# A nanobody against a bacterial DUF669 domain-containing protein

Target, a bacterial DUF669 domain-containing protein: MNVRAVFPSPWISCDDLGNRKFELVIKAVTVEQVHDRQTNQKVNKMVVSFAEAKKRFIVNKTQAFALAALCGSDETEQWIGKRIALRAGKAHNGKPTIVVEAAAVQAPAVHLDNGESAQ

Starting nanobody, numbered sequentially along the chain: QVQLQESGGGLVQPGGSLRLSCAASGSIFPFDVMGWYRQDPGKGRELVALITIDGDPIYAGSVKGRFTISRDNAKNTVYLEMSSLKPEDTAVYYCNAIDELSGIDFEQFWGQGTQVTVSS

Folding the sequences together gives this model.
Amino acid sequence: MNVRAVFPSPWISCDDLGNRKFELVIKAVTVEQVHDRQTNQKVNKMVVSFAEAKKRFIVNKTQAFALAALCGSDETEQWIGKRIALRAGKAHNGKPTIVVEAAAVQAPAVHLDNGESAQ
Amino acid sequence: QVQLQESGGGLVQPGGSLRLSCAASGSIFPFDVMGWYRQDPGKGRELVALITIDGDPIYAGSVKGRFTISRDNAKNTVYLEMSSLKPEDTAVYYCNAIDELSGIDFEQFWGQGTQVTVSS
Repeated sequence: MNVRAVFPSPWISCDDLGNRKFELVIKAVTVEQVHDRQTNQKVNKMVVSFAEAKKRFIVNKTQAFALAALCGSDETEQWIGKRIALRAGKAHNGKPTIVVEAAAVQAPAVHLDNGESAQ
Repeated sequence: QVQLQESGGGLVQPGGSLRLSCAASGSIFPFDVMGWYRQDPGKGRELVALITIDGDPIYAGSVKGRFTISRDNAKNTVYLEMSSLKPEDTAVYYCNAIDELSGIDFEQFWGQGTQVTVSS
């Protein structure tokens, strides 16, 4: 029995993302008290939840500004219903971090009859 | 194998109403999320509305207050009641269904689409 499989974290991690990119719809943005293991205190964090996933995303300052830019508004109410992408990456200090990116917009169908293959 | 079948599209005058339905087959359990996307010619596919298995809806800003999403888990069916329709609502509407997997993985399925045209 794997202990972490029995008591899974509610928070999205780089391990959850692996080497893949996940496109997700923002369901809610809240401020929640979260236990900070370093200070042994509860601190307020911005939390984003998604329609497609039960795990939630604790958002740092860099990620919050990226979301604002991608969603086109500094008002988090305007983020609800927007599609964004998450992938694992590295922060400036080399530590693992979640990178927030634009989701791919599905383009209109393009005829590929002349030998071009889908990937 | 999962199949999604949309119905209820058509031609309607501005200000009119339509009700879309999408029935899922090939799954014995309700999907974790169901909903609707739409696509204009020459544009990407955009969210219209999603609804969770618990009945919690998510709407795009452009349709909030005019569209109502609902679902019937026993029938594995999702509905979109559209009112106060505008020409900019003209699009192909695609049904979407999502099963959650481990971690943050999920599997999603798409219908074939149904045309909604809002024109005088």

All structures and binding effects described here, however plausible, were computed rather than measured.

(1) The first candidate swapped I to L at binder position 58, and predicted affinity fell sharply. I58, in CDR2, had rested against target K27 and A51, whereas the variant could not be placed reliably. Leucine is the same size but branches farther from the backbone, so shape may have mattered.

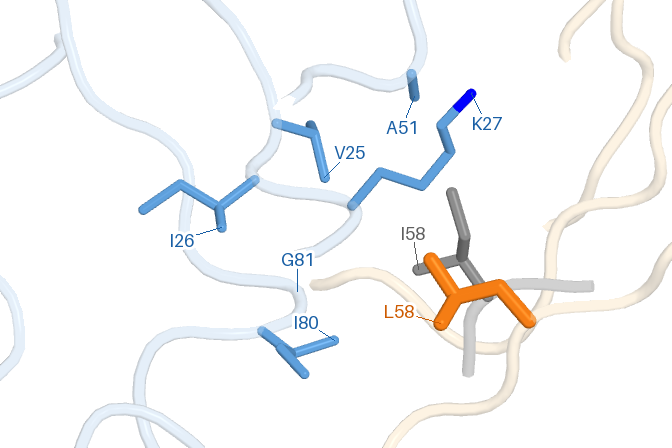
I to L at position 58, near target K27 and A51, with the old side chain gray, the new one orange and target residues blue. Only one of the repeated predictions is pictured each time, with dashes for its possible hydrogen bonds; a bond that most other predictions lack is treated as absent in the text.

(2) Three CDR2 swaps, L to F at position 50, T to I at 52 and I to T at 58, ranked far lower than the running best. L50 had covered target V25, T52 had grazed K27, and I58 had met K27 and A51. No dependable complex emerged, and no single swap could be blamed.

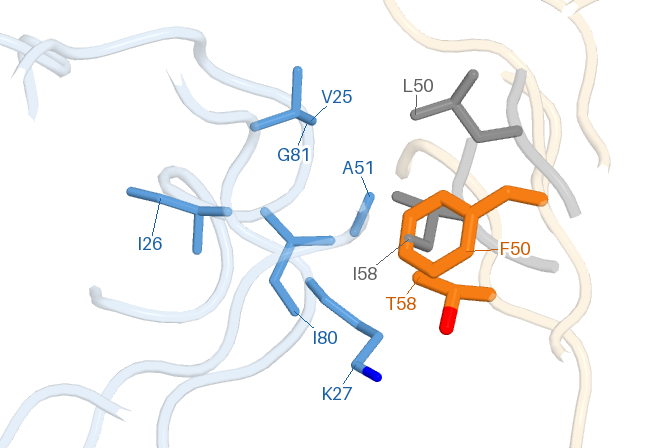
I to T at position 58 and L to F at 50, near target V25, K27 and A51.

(3) With F to W at position 106, in CDR3, predicted affinity decreased greatly. F106 had lain against target L24 and E52. The variant's placement was uncertain; perhaps the larger indole ring did not fit there.

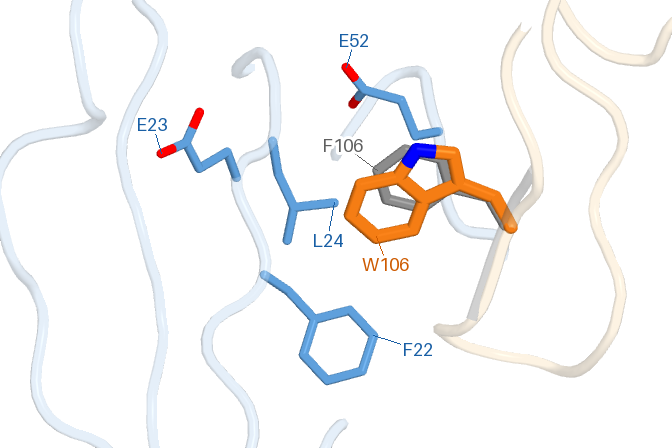
F to W at position 106, laid onto the earlier pose, near target L24 and E52.

(4) Swapping T to V at position 52 was inferior by the score. The slight contact of T52 with target K27 hardly explained this, and the variant had no reliable pose. Valine keeps threonine's shape but lacks its hydroxyl, which may have been useful.

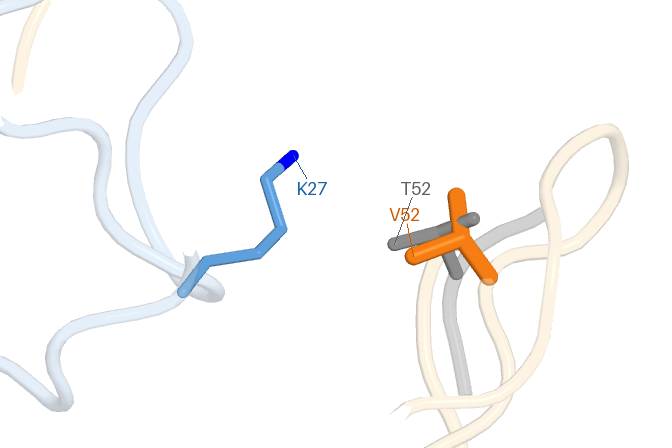
T to V at position 52, near target K27.

(5) The candidate with L to E at position 50 was expected to be a much weaker binder. Leucine had made a nonpolar contact with target V25, and glutamate yielded no convincing complex. Burying a charge against valine would probably be costly.

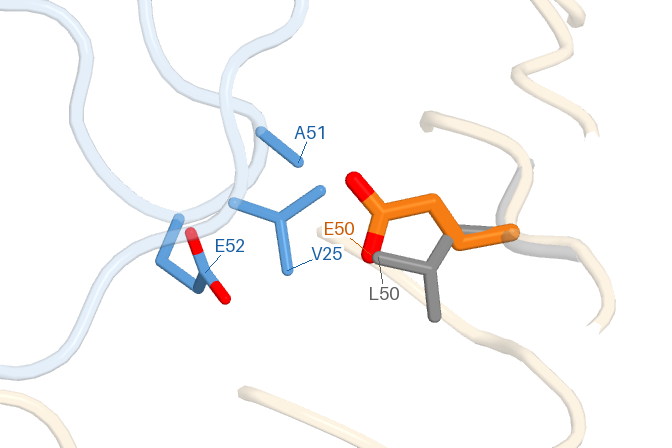
L to E at position 50, laid onto the earlier pose, near target V25, A51 and E52.

(6) V to L at position 33, I to F at 98 and F to Q at 106 together ranked far lower. V33, in CDR1, had brushed target A51, while CDR3 residues I98 and F106 both met E52. Added bulk or the lost ring at 106 could have contributed, but the model was too uncertain to tell.

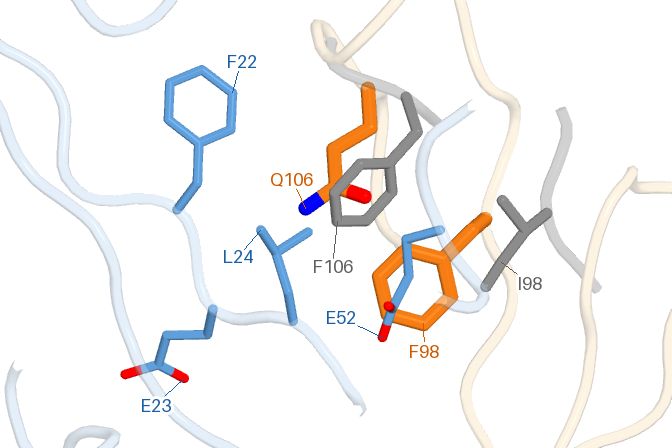
F to Q at position 106 and I to F at 98, near target L24 and E52.

(7) After T to E at position 52, I to Y at 104 and F to M at 106, predicted affinity fell steeply. I104, in CDR3, had nestled among target I12, L17, F22, A53 and K55. Tyrosine may have crowded this largely nonpolar site, although the other swaps and an unresolved pose left the cause open.

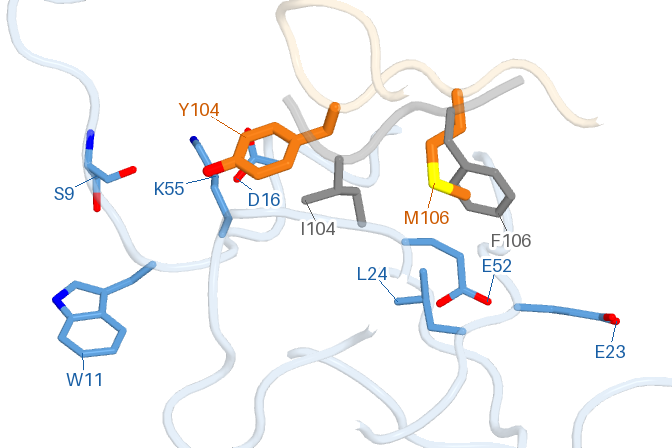
I to Y at position 104 and F to M at 106, laid onto the earlier pose, near target D16, L24, E52 and K55.

(8) G to D at position 103, in CDR3, was markedly inferior by the score. Glycine had only skimmed target D16 and K55, and the variant found no trustworthy placement. Aspartate might have repelled D16 or restricted a turn that needed glycine's flexibility.

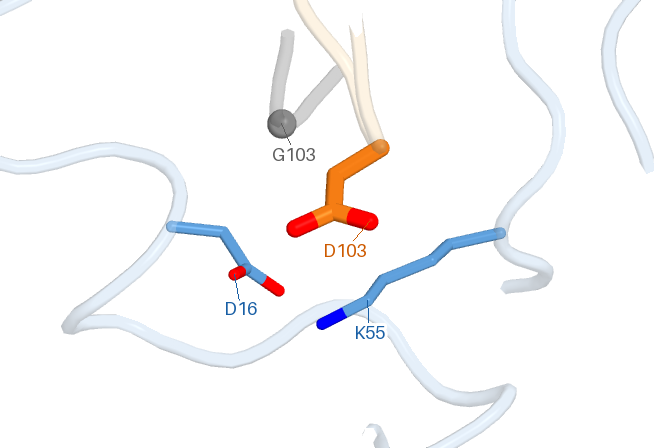
G to D at position 103, near target D16 and K55.

(9) Predicted affinity decreased with T to R at position 52. Arginine hydrogen-bonded to the backbone of target A51 but brought its positive charge close to K27, which threonine had merely grazed. Binder L50 also lost target V25, and binder I104 lost target A53. The new bond apparently did not repay these costs.

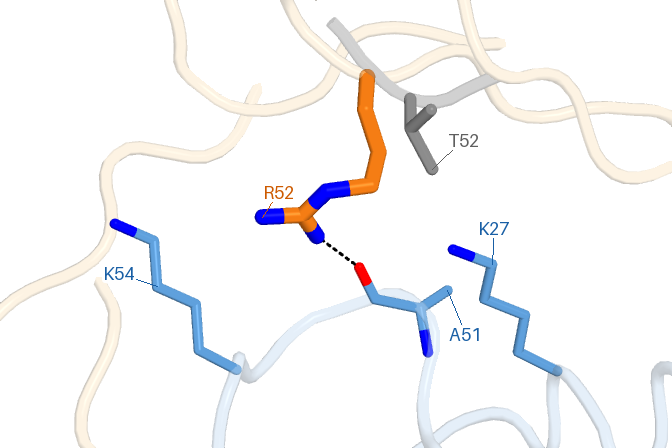
T to R at position 52, near target K27, A51 and K54.

(10) Combining V to H at position 33, G to W at 103 and F to Y at 106 gave a far lower rank. All three side chains grew, including the one that had fitted against target L24 and E52. Crowding was plausible, but without a credible pose it remained a guess.

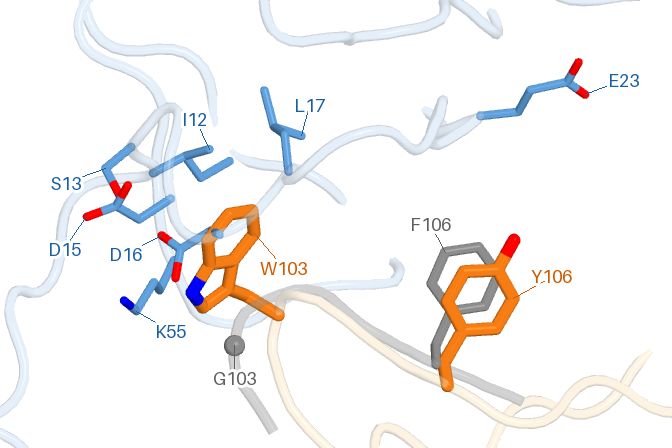
F to Y at position 106 and G to W at 103, laid onto the earlier pose, near target D16, E23 and K55.

(11) With E to R at position 107, in CDR3, predicted affinity rose, and this candidate became the running best. Glutamate had made no lasting contact, whereas arginine lightly touched target G115 and E116, whose negative charge probably suited it. The pose also shifted: binder G44 gained a backbone hydrogen bond with target Q106, which binder R45 no longer contacted.

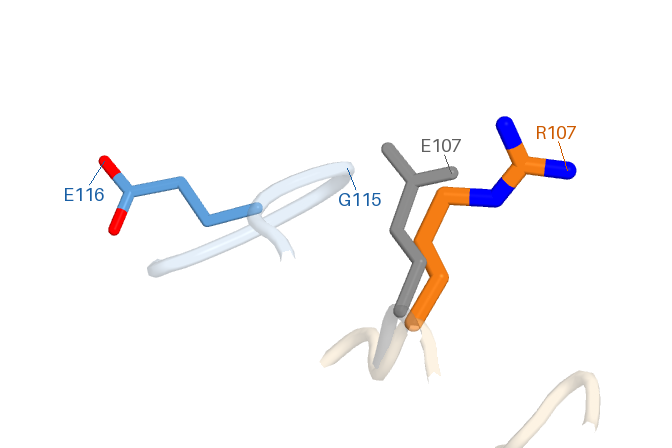
E to R at position 107, near target G115 and E116.

(12) V to T at position 33, Y to L at 59 and G to A at 103 ranked far below the new running best. The original residues had only brushed the target: V33 at A51, Y59 at I80 and G81, and G103 at K54 and K55. These light contacts did not explain the decline, and the variant's placement was unreliable.

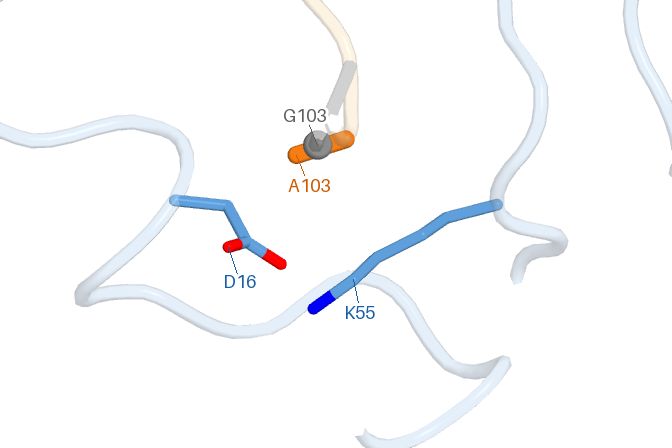
G to A at position 103, near target D16 and K55.

(13) E to R at position 100, in CDR3, increased predicted affinity and was carried forward alongside R107. Arginine kept glutamate's contacts with target E52, A53 and K54 and added a hydrogen bond to the A51 backbone. That bond and the removal of a negative charge beside E52 presumably outweighed the approach to positive K27 and the loss of binder G44's hydrogen bond.

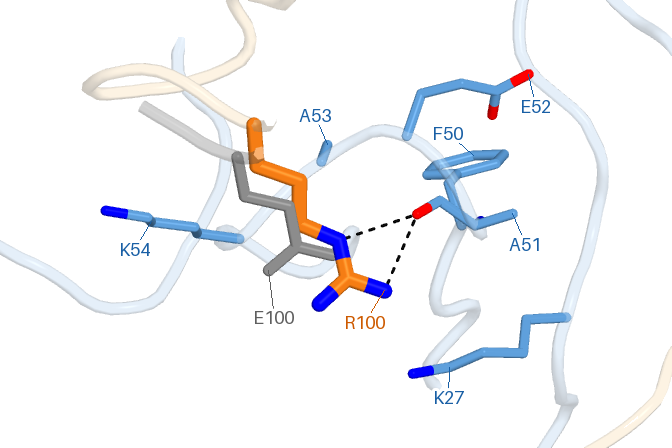
E to R at position 100, near target K27, A51, E52, A53 and K54.

(14) Swapping I to H at position 98 was expected to give a much weaker binder than the running best. Histidine still lay against target E52, as isoleucine had, while framework residue Q39 lost target P108. The contacts did little to explain so large a fall.

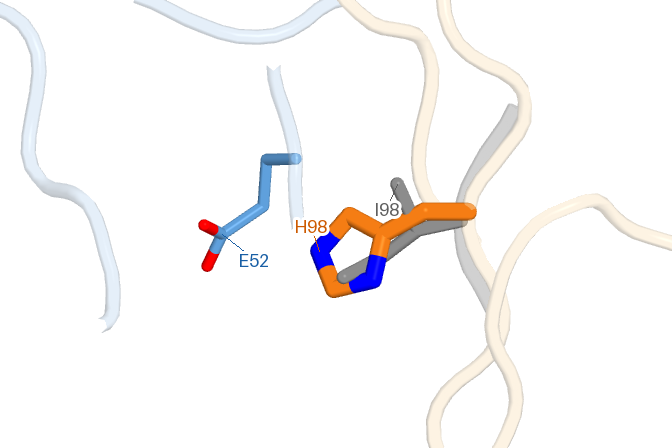
I to H at position 98, near target E52.

(15) L to T at position 50 ranked far lower. The shorter, more polar threonine gave up target V25 and only grazed A51. The pose shifted, and binder Q39, F106 and R107 lost target P108, A118 and G115, respectively. Covering V25 seemed to help hold the wider interface in place.

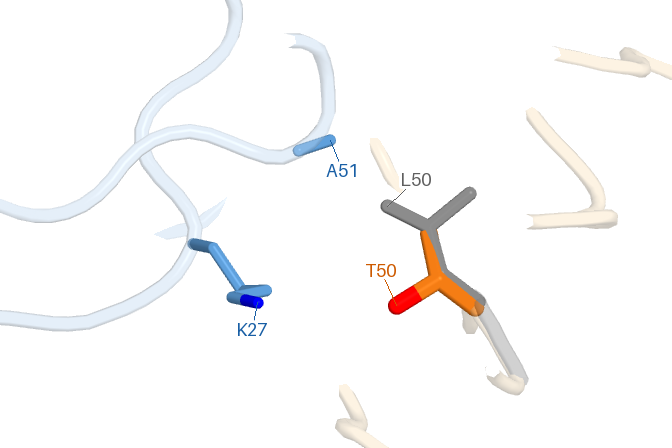
L to T at position 50, with the old binder laid onto the new pose, near target K27 and A51.

(16) L to Y at position 50, I to V at 104 and D to R at 105 were together superior by the score, and all were kept. Tyrosine retained target V25 and added A51. Valine kept I12 and F22, exchanging D16 and L24 for A53. At 105, in CDR3, a salt bridge to target R20 gave way to one with E116, plus packing against F22. Binder V33 and L101 gained contacts with target A51 and E116, and binder G103 formed a backbone hydrogen bond with K54, while binder F106 and F109 lost A118 and G115. No swap could be credited alone.

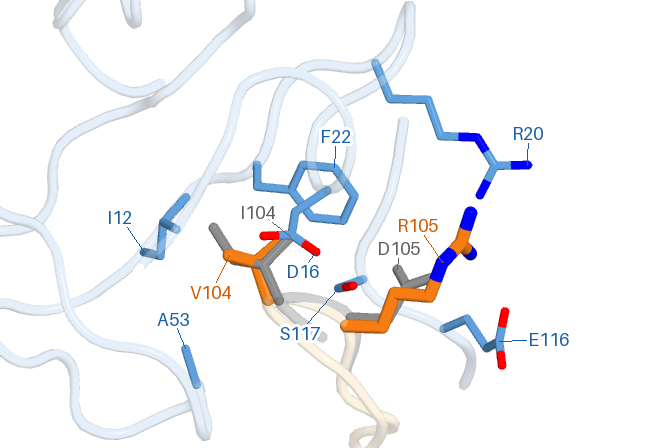
I to V at position 104 and D to R at 105, near target I12, R20, F22, A53 and E116.

Candidate 16, carrying Y50, R100, V104, R105 and R107, was the best overall. It ranked far above the start, and its interface was predicted with confidence.

Final sequence: QVQLQESGGGLVQPGGSLRLSCAASGSIFPFDVMGWYRQDPGKGRELVAYITIDGDPIYAGSVKGRFTISRDNAKNTVYLEMSSLKPEDTAVYYCNAIDRLSGVRFRQFWGQGTQVTVSS

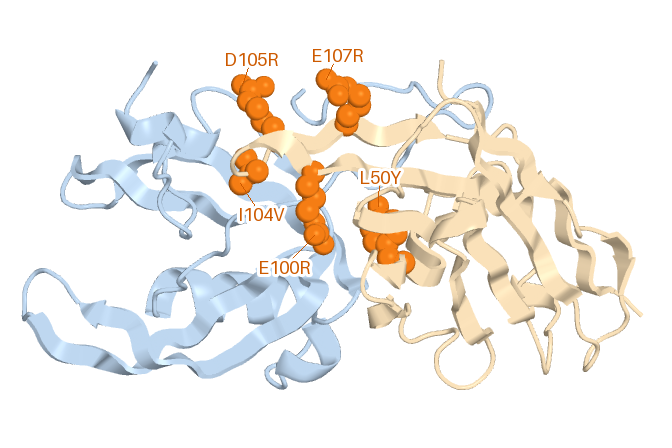
The whole final complex, with the target pale blue, the binder pale orange and side chains that differ from the start as orange spheres.

The predictions favored close packing on the target's nonpolar patches: leucine or tyrosine at binder position 50 over V25, isoleucine at 58 against K27, an aliphatic residue at 104 beside I12 and F22, and F106 and I98 against E52, with F106 also meeting L24. They favored arginine over acidic residues at three CDR3 positions, with R100 reaching the target's A51 backbone and R105 and R107 forming salt bridges to E116, although R105 was never tested alone. Backbone hydrogen bonds joined binder G103 to target K54 and K55, and binder F106 and Q108 to target S117 and G115, while framework R45, Y94 and W110 gathered around target L112.

The predictions disfavored acidic or small polar residues at 50, leucine at 58, histidine at 98 and tryptophan at 106. Every candidate that replaced T52 or G103 also ranked lower, so even these lightly touching residues appeared worth keeping.